# Side-chain replacements in a minibinder against a zinc ribbon protein

The target is a bacterial C4-type zinc ribbon domain-containing protein.

Target sequence: MNTTLETLINLQHVDRVILEIQQKIDQCPLIIQQLDKRLQESEDRIQEIEHSLENQEKARRSKEMDVESNLEKIKKYQGQLLQVKTNKEYTALLNEIKTLKNKNSLTEDDIIELMEGIERTKNALSDAQEDLAQQRARTEQEKQAQEAERQRLEQELHTEHAQRETLAAQVDPSVYNEYAKLFKLRNGLAVVSVEKDGVCRGCFVALTPQMFAEVRGGDFIHRCPTCFRFLYWSQDEDQSGDSDDDHS

Starting binder: SNLEEENARILEDGKELIGLQLDFFLRQLQARGEPITPEGLQQVFNNIVASFANMLKDKGVPKERAKELIEKFIPIVIIFIIEFVKKNG

Backbone model:
């Protein structure tokens, strides 16, 4: 096999590993962003429950003030009962007191319903706060794991770049430039085998019998006439001399 | 739109492909001591267009859209070949 072609095969392997490592590194901040978003959503829900509880407490206090106000009116009218001189005045005050007592009875029923709702909301808030605390602990653990993985991957990336520099230095600069452009244009696959069926493993288009014979000869670097990838003859399939049996 | 941006990026990749194939063509001619000929230019044109069509297939571009992109690409290839001949002829 041509020495330059062998180096390009090795360089492509390293370049593909670099791409894979980089993709994993790029995923770390996206995962952390999703974890933070979910945590924020849970915090926002707790704030909504807190605001609901605040409104329920305000409504209960308002109704308690109404009851207190009516009780003061009842006391005032009860004091006035001692001062009235006619049966009509006495009966009118008793009816006013009855109306206020009935109004308070209804308002006190409303207060009981609010107190039950407030208790349910307090329990829901307590449960949500416990769940949030557990979620925060799990999120922190997952973030630490992502940071450790990112650091491990960056260390691996540094090692692969060093190996890449060594391999790239062994390639003629014009050939290297063609490889690098093609690697980008062909989604990380610039160097491919031709198997005994005469098919380019990059684009899966059959080579002419003449081109296939030239690639099998191995004396020169050949390019696929369709996809322009660098071609090498795969010797892994055959060490016994079967290459003379491969026509067309 | 998203599609128009994608098409523009694909055409830019096509321009890279033209440059790559014309540079290789010139180096082959120089290595063999051969002149630029109309027959050679027609062959490199055909190869560039075929290579772009194959790139569209790799990207999963539907046939109708691929046909439109190839039609847009052909005038670009012609311009690059004219400039290539002016520089190297």
């Amino acid at each position: 096999m041509n020495t330059t072609l062998e180096t390009l095969i090795n360089l492509q392997h390293v370049d593909r590993v670099i791409l894979e490592i980089q993709q994993k590194i790029d995923q770390c901040p996206l995962i952390i962003q999703q974890l933070d978003k979910r945590l924020q959503e849970s915090e926002d829900r707790i704030q909504e429950i807190e605001h609901s509880l605040e409104n329920q407490e305000k409504a209960r206090r308002s109704k308690e003030m109404d009851v207190e106000s009516n009780l003061e009116k009842i006391k005032k009218y009860q004091g006035q009962l001692l001062q009235v001189k006619t049966n009509k005045e006495y009966t009118a005050l008793l009816n006013e007191i009855k109306t206020l007592k009935n109004k308070n009875s209804l308002t006190e029923d409303d207060i009981i319903e609010l107190m039950e709702g407030i208790e349910r909301t307090k329990n829901a808030l307590s449960d949500a706060q416990e769940d949030l605390a557990q979620q925060r602990a799990r999120t922190e653990q997952e973030k630490q794991a992502q940071e450790a993985e990112r650091q491990r991957l960056e260390q691996e990336l540094h090692t692969e770049h060093a190996q890449r520099e060594t391999l790239a230095a062994q390639v003629d600069p014009s050939v290297y430039n063609e490889y690098a452009k093609l690697f980008k244009l062909r989604n990380g696959l610039a160097v491919v085998s031709v198997e005994k069926d005469g098919v380019c493993r990059g684009c899966f288009v059959a080579l002419t019998p003449q081109m296939f014979a030239e690639v099998r000869g191995g004396d020169f670097i050949h390019r696929c006439p369709t996809c322009f990838r660098f071609l090498y003859w795969s010797q892994d399939e055959d060490q016994s001399g079967d290459s003379d049996d491969d026509h067309s | 739109s998203n599609l128009e941006e994608e098409n523009a990026r694909i055409l830019e990749d096509g321009k890279e492909l033209i440059g790559l194939q014309l540079d290789f063509f010139l180096r082959q001619l120089q290595a063999r001591g051969e002149p630029i000929t109309p027959e050679g230019l027609q062959q490199v044109f055909n190869n560039i267009v075929a290579s772009f069509a194959n790139m569209l297939k790799d990207k999963g571009v539907p046939k109708e859209r691929a046909k439109e992109l190839i039609e847009k690409f052909i005038p670009i290839v012609i311009i690059f070949i004219i400039e290539f001949v002016k520089k190297n002829g």

All structures and effects described here come from a prediction model and may not reflect real binding.

## L20M+F24M

On the binder's first helix, L20 packs against target E178, K181, L182 and F228, and F24 against target R223 and F228. Predicted binding after L20M+F24M is far worse than that of the starting design, which remains the current lead. The mutant cannot be placed reliably. Methionine is hydrophobic but flexible, and may define this surface less well.

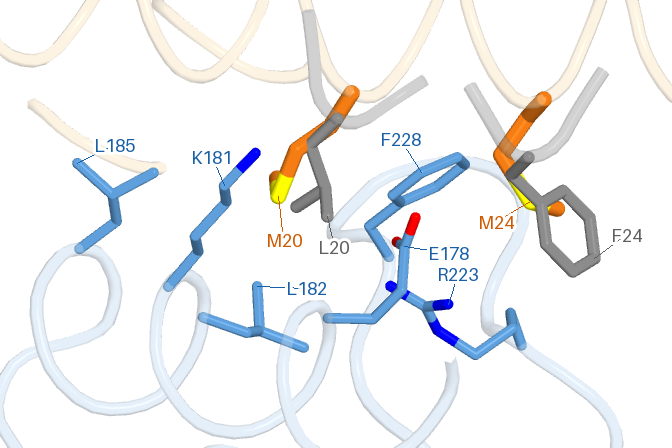
L20M+F24M, with old side chains in gray, new ones in orange, and target E178, K181, L182, L185, R223 and F228 in blue. Dashes in these pictures mark polar contacts in a single prediction; the text goes by what most predictions agree on, which may be fewer bonds.

## L17Q+F24M

Binder L17, on the same helix, rests on target L185, while F24 meets target R223 and F228. The L17Q+F24M mutant shows greatly reduced predicted binding and no dependable pose. Losing a leucine pairing, an aromatic ring or both could be responsible.

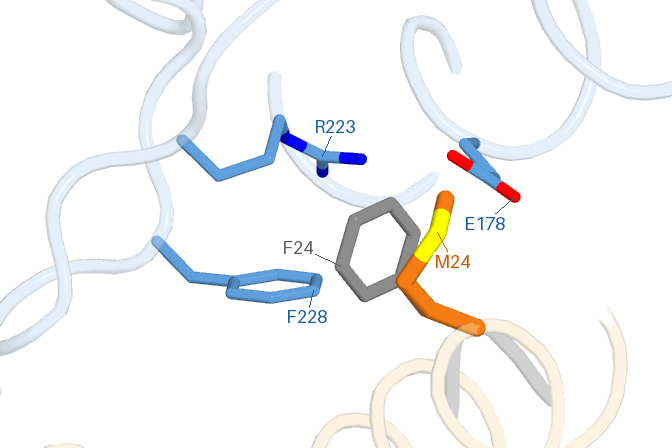
F24M, overlaid on the lead's pose, with target E178, R223 and F228.

## D13L+E16K

Binder D13 and E16 both lie against target L185. In the D13L+E16K mutant, predicted recognition is far poorer, and the binder's position is uncertain. A lysine at 16 might be repelled by target K181, although the effect of L13 cannot be separated out.

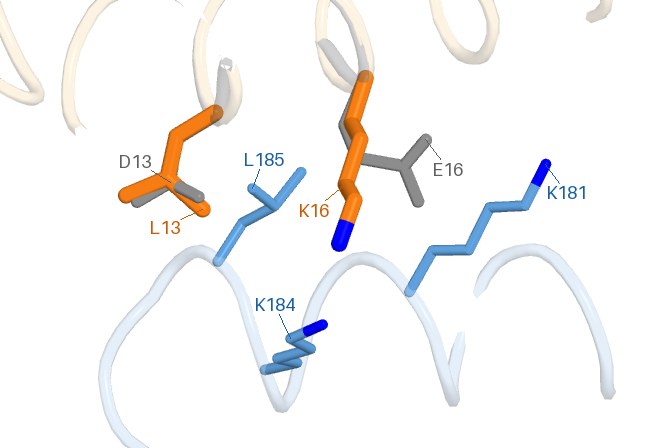
D13L+E16K, overlaid on the lead's pose, with target K181, K184 and L185.

## L17K+L20A

Binder L17 and L20 together cover target E178, K181, L182, L185 and F228. Binding after L17K+L20A is predicted to fall far below that of the current lead, with no reliable pose. Charging one leucine site and truncating the other probably removes much of the nonpolar contact.

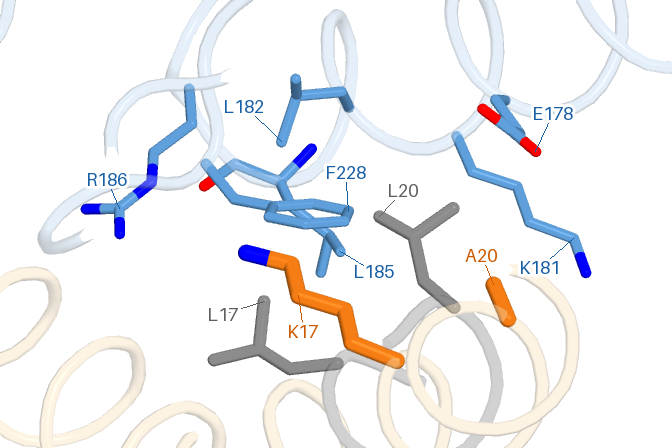
L17K+L20A, overlaid on the lead's pose, with target K181, L182, L185 and F228.

## L20K+A50G

Binder L20 sits between the target's helix and F228, while A50, on the binder's second helix, only grazes target T226. The L20K+A50G mutant shows much weaker predicted binding and no settled placement. Lysine may be costly to bury beside target K181, and glycine may loosen the helix.

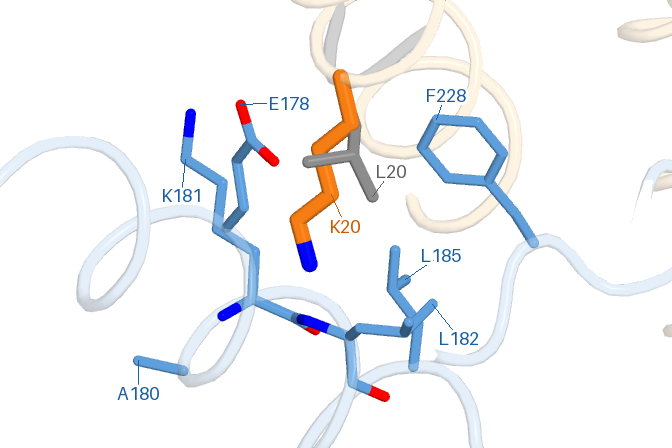
L20K, overlaid on the lead's pose, with target E178, K181, L182 and F228.

## Q21N+S51T

Binder Q21 packs against target F228, and S51 hydrogen-bonds to target R186 and the backbone of T226. In the Q21N+S51T mutant, modelled recognition is far poorer and the pose doubtful. Asparagine may be too short, or threonine's extra methyl may crowd the hydrogen bonds.

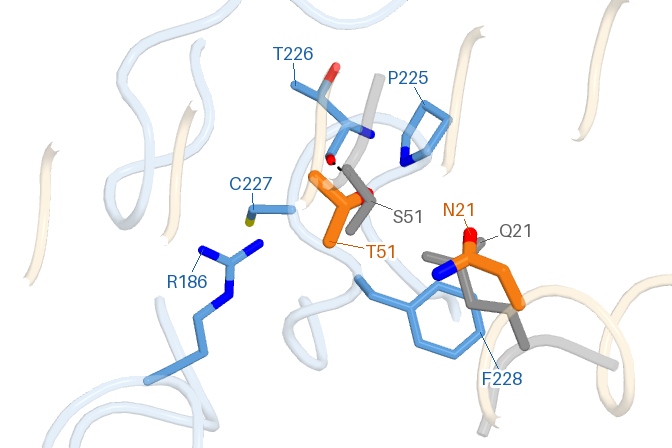
Q21N+S51T with target R186, T226 and F228.

## N54Y

On the second helix, binder N54 hydrogen-bonds to target R186 and touches T226. Predicted binding after N54Y is worse than that of the current lead. Tyrosine packs against target R186, C203, T226 and C227 and bonds to the backbone of G202, but gives up the hydrogen bond to R186. Binder D58 also loses its salt bridge to R186, and L20 its contact with target L182. The large ring seems to gain local contact at the expense of the wider fit.

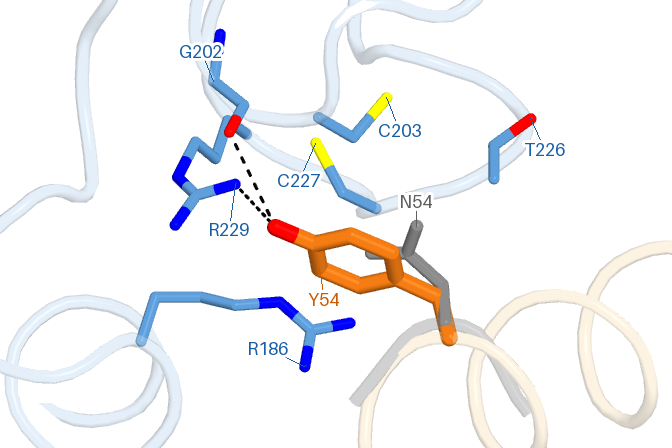
N54Y with target R186, G202, C203, T226 and C227.

## F24Q+A50E

Binder F24 lies against target R223 and F228, and A50 brushes target T226. The F24Q+A50E mutant shows reduced predicted binding, without a trustworthy pose. Glutamine lacks the flat face that suits arginine and phenylalanine partners, though the added charge at 50 may also matter.

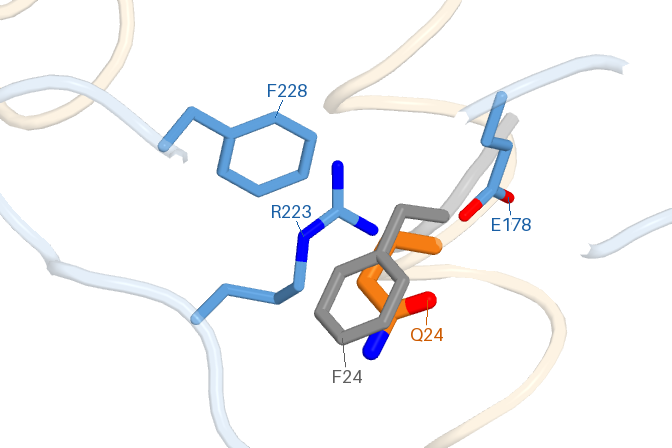
F24Q with target E178, R223 and F228.

## N47D+S51Q

Binder N47 only skims target P225, whereas S51 bonds to both target R186 and T226. In the N47D+S51Q mutant, predicted recognition is far poorer, and no pose is well supported. Like threonine, glutamine may be too large for position 51, but neither is tested alone.

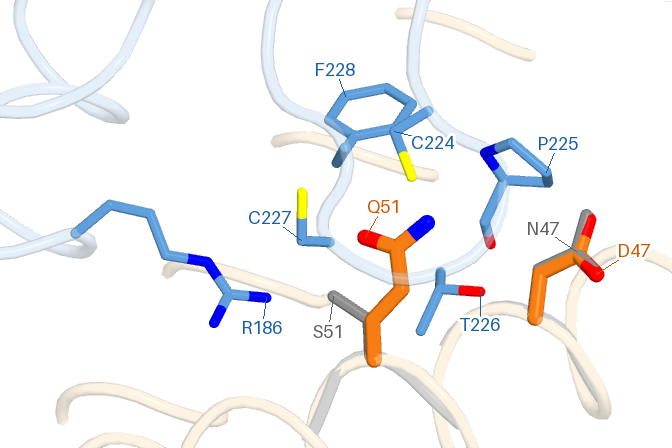
N47D+S51Q, overlaid on the lead's pose, with target R186, P225 and T226.

## D13E+N54G

Binder D13 touches target L185, and N54 bonds to target R186. Binding after D13E+N54G is expected to be far worse than that of the current lead, and the placement is unresolved. Glycine removes a hydrogen-bonding side chain and favors helices poorly, while the contribution of E13 is unknown.

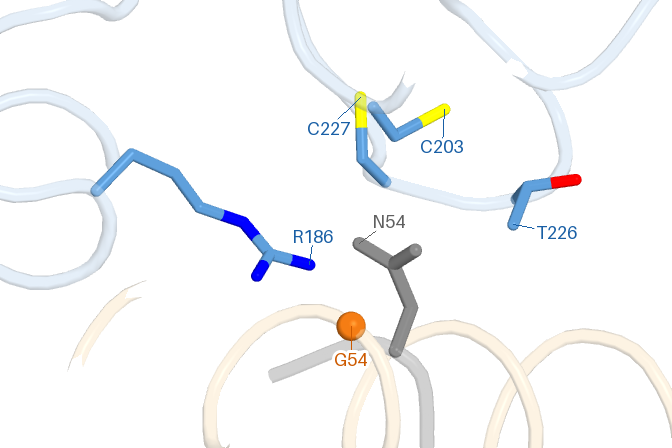
N54G with target R186, C203, T226 and C227.

## L20F+N54E

Binder L20 nestles against target L182 and F228, and N54 contacts target R186 and T226. The L20F+N54E mutant shows sharply reduced predicted binding and no credible pose. Both replacements add bulk, so either may overfill its site.

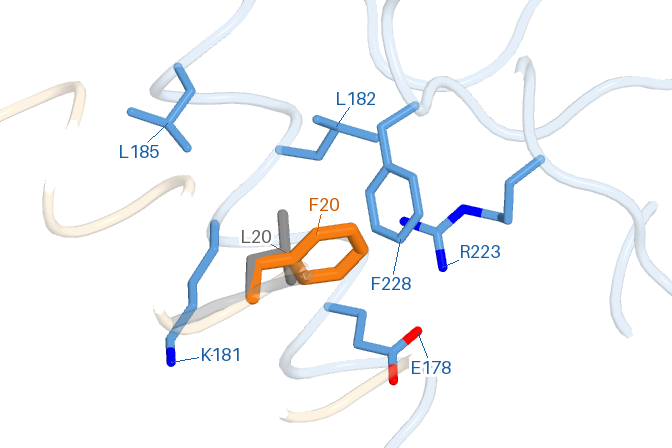
L20F, overlaid on the lead's pose, with target E178, K181, L182 and F228.

## E16Q+L20F

Binder E16 rests on target L185, one turn from L20 and its contacts with target L182 and F228. In the E16Q+L20F mutant, predicted recognition is far poorer and the pose again uncertain. Phenylalanine at 20 is common to this mutant and the previous one, suggesting a poor fit without proving it.

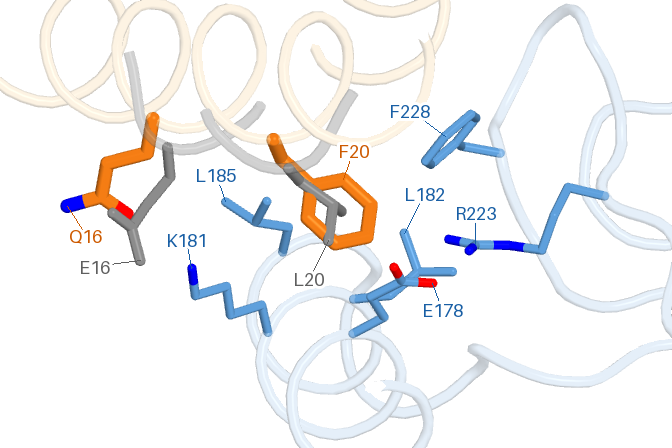
E16Q+L20F with target K181, L182, L185 and F228.

## D58E

On the second helix, binder D58 forms salt bridges with target R186 and R229. Predicted binding after D58E is better than that of the starting design, and this mutant becomes the current lead. Glutamate keeps both bridges, so the contacts alone do not explain the gain. Its extra methylene may ease the reach to the arginines, and it suits a helix better than aspartate.

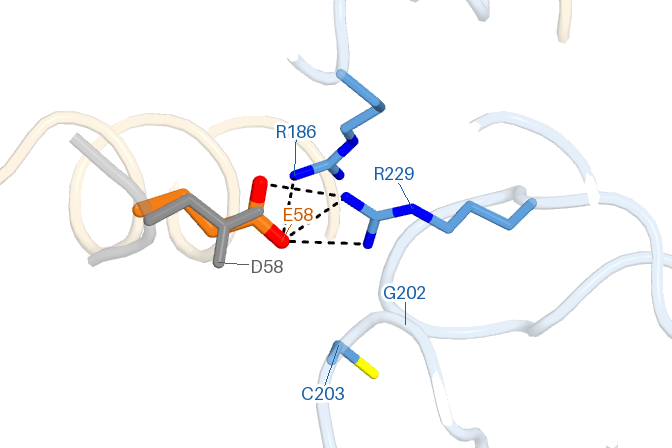
D58E with target R186 and R229.

## Q21M+M55W

Binder Q21 packs against target F228, and M55 makes only glancing contact with target R186. The Q21M+M55W mutant shows reduced predicted binding relative to the D58E lead. M21 still meets F228, while W55 packs against target L185 and R186 and bonds to the L185 backbone. However, binder S51 loses its backbone hydrogen bond to R186, so the indole may be displacing that arginine.

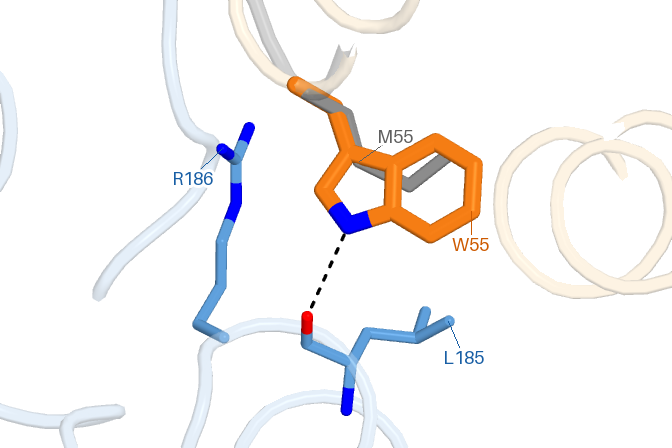
M55W with target L185 and R186.

## L17I+N54A

Binder L17 packs against target L185, and N54 bonds to target R186. In the L17I+N54A mutant, predicted recognition is poorer. I17 now only grazes target L185 and R186, and A54 only grazes target R186, C203 and T226. Looser packing and the missing hydrogen bond could each contribute.

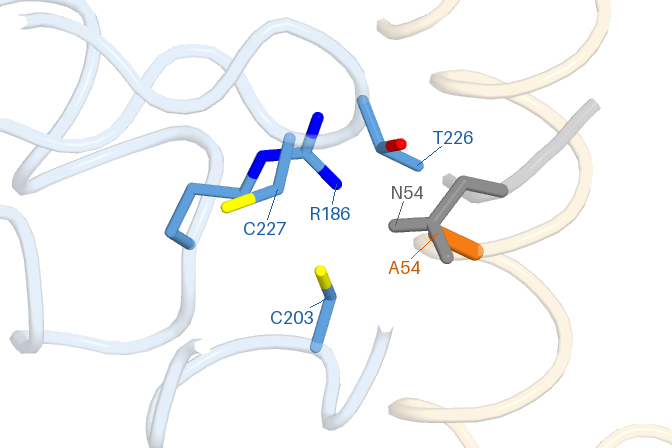
N54A with target R186, C203, T226 and C227.

## E16D+E58N

Binder E16 lies on target L185, and E58 pairs with target R186 and R229. Binding after E16D+E58N is predicted to be far worse than that of the current lead, with no reliable placement. Neutral asparagine cannot form the salt bridges, a plausible cause, though shortening residue 16 may add to the loss.

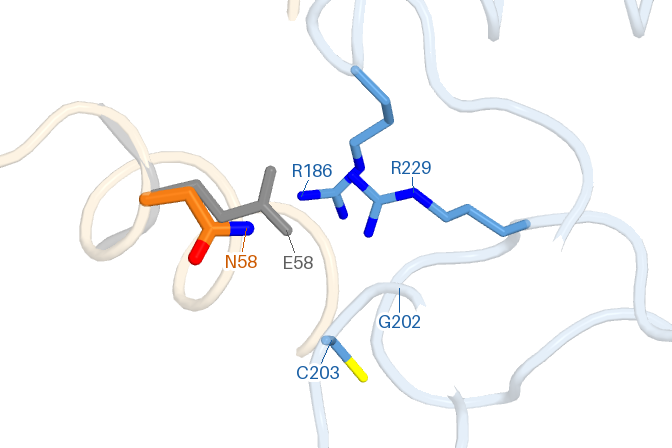
E58N, overlaid on the lead's pose, with target R186 and R229.

## D23I+N54S

Binder D23, on the first helix, has no consistent target contact, while N54 bonds to target R186 and touches T226. The D23I+N54S mutant shows improved predicted binding and becomes the current lead. I23 likewise makes no lasting contact, and S54 keeps the bond to R186 but no longer packs against T226.

Elsewhere, binder E16 gains a salt bridge to target K181, binder R27 a hydrogen bond to target S174, and binder S51 a backbone-to-backbone bond with target T226. Serine may let the helices settle more closely while preserving a bond that alanine and glycine cannot make, but an indirect effect of I23 is also possible.

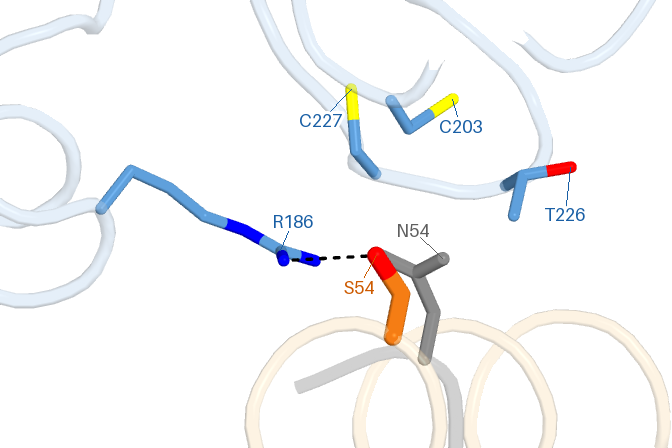
N54S with target R186, C203, T226 and C227.

## F24W+M55L

Binder F24 packs against target R223 and F228, and M55 lightly brushes target L185 and R186. In the F24W+M55L mutant, predicted recognition is better, making it the current lead. W24 keeps both partners and also reaches target I221, while L55 remains peripheral. The broader ring is a plausible source of the gain, although neither replacement is tested alone.

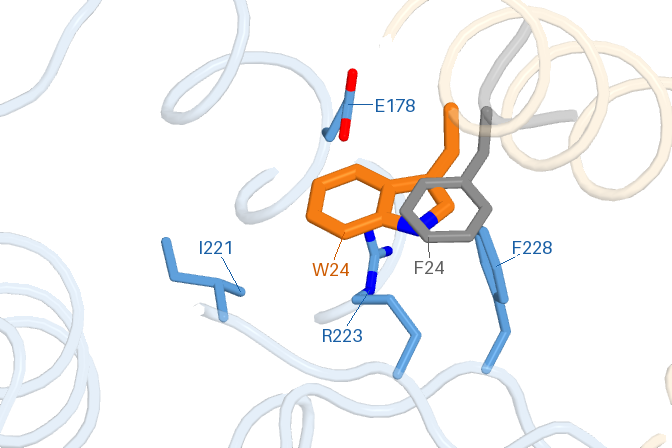
F24W with target I221, R223 and F228.

## The resulting design and the target's preferences

The best design carries D23I+F24W+N54S+M55L+D58E. It is predicted to bind far better than the starting design, with a confidently modelled interface.

Final binder: SNLEEENARILEDGKELIGLQLIWFLRQLQARGEPITPEGLQQVFNNIVASFASLLKEKGVPKERAKELIEKFIPIVIIFIIEFVKKNG

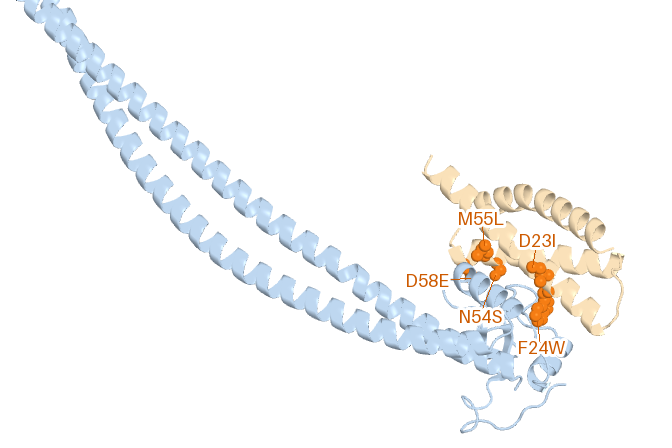
The final complex, with the target in pale blue, the binder in pale orange and replaced side chains as orange spheres.

On the binder's first helix, the predictions favor leucine at 17 against target L185, leucine at 20 against target E178, K181 and F228, and a large aromatic at 24 against target I221, R223 and F228. Binder D13 and Q21 add packing, while E16 and R27 complement the charges of target K181 and E178.

On the second helix, they favor a polar network around target R186: serine at 51, which also bonds to the target T226 backbone, a small hydrogen-bonding residue at 54, and glutamate at 58, which also reaches target R229.

The predictions disfavor replacing the two leucines, losing the ring at 24, enlarging 51 or neutralizing 58, although this evidence comes from paired replacements. Bulky aromatics at 54 or 55 also appear best avoided, since their added contacts come with the loss of existing bonds to target R186.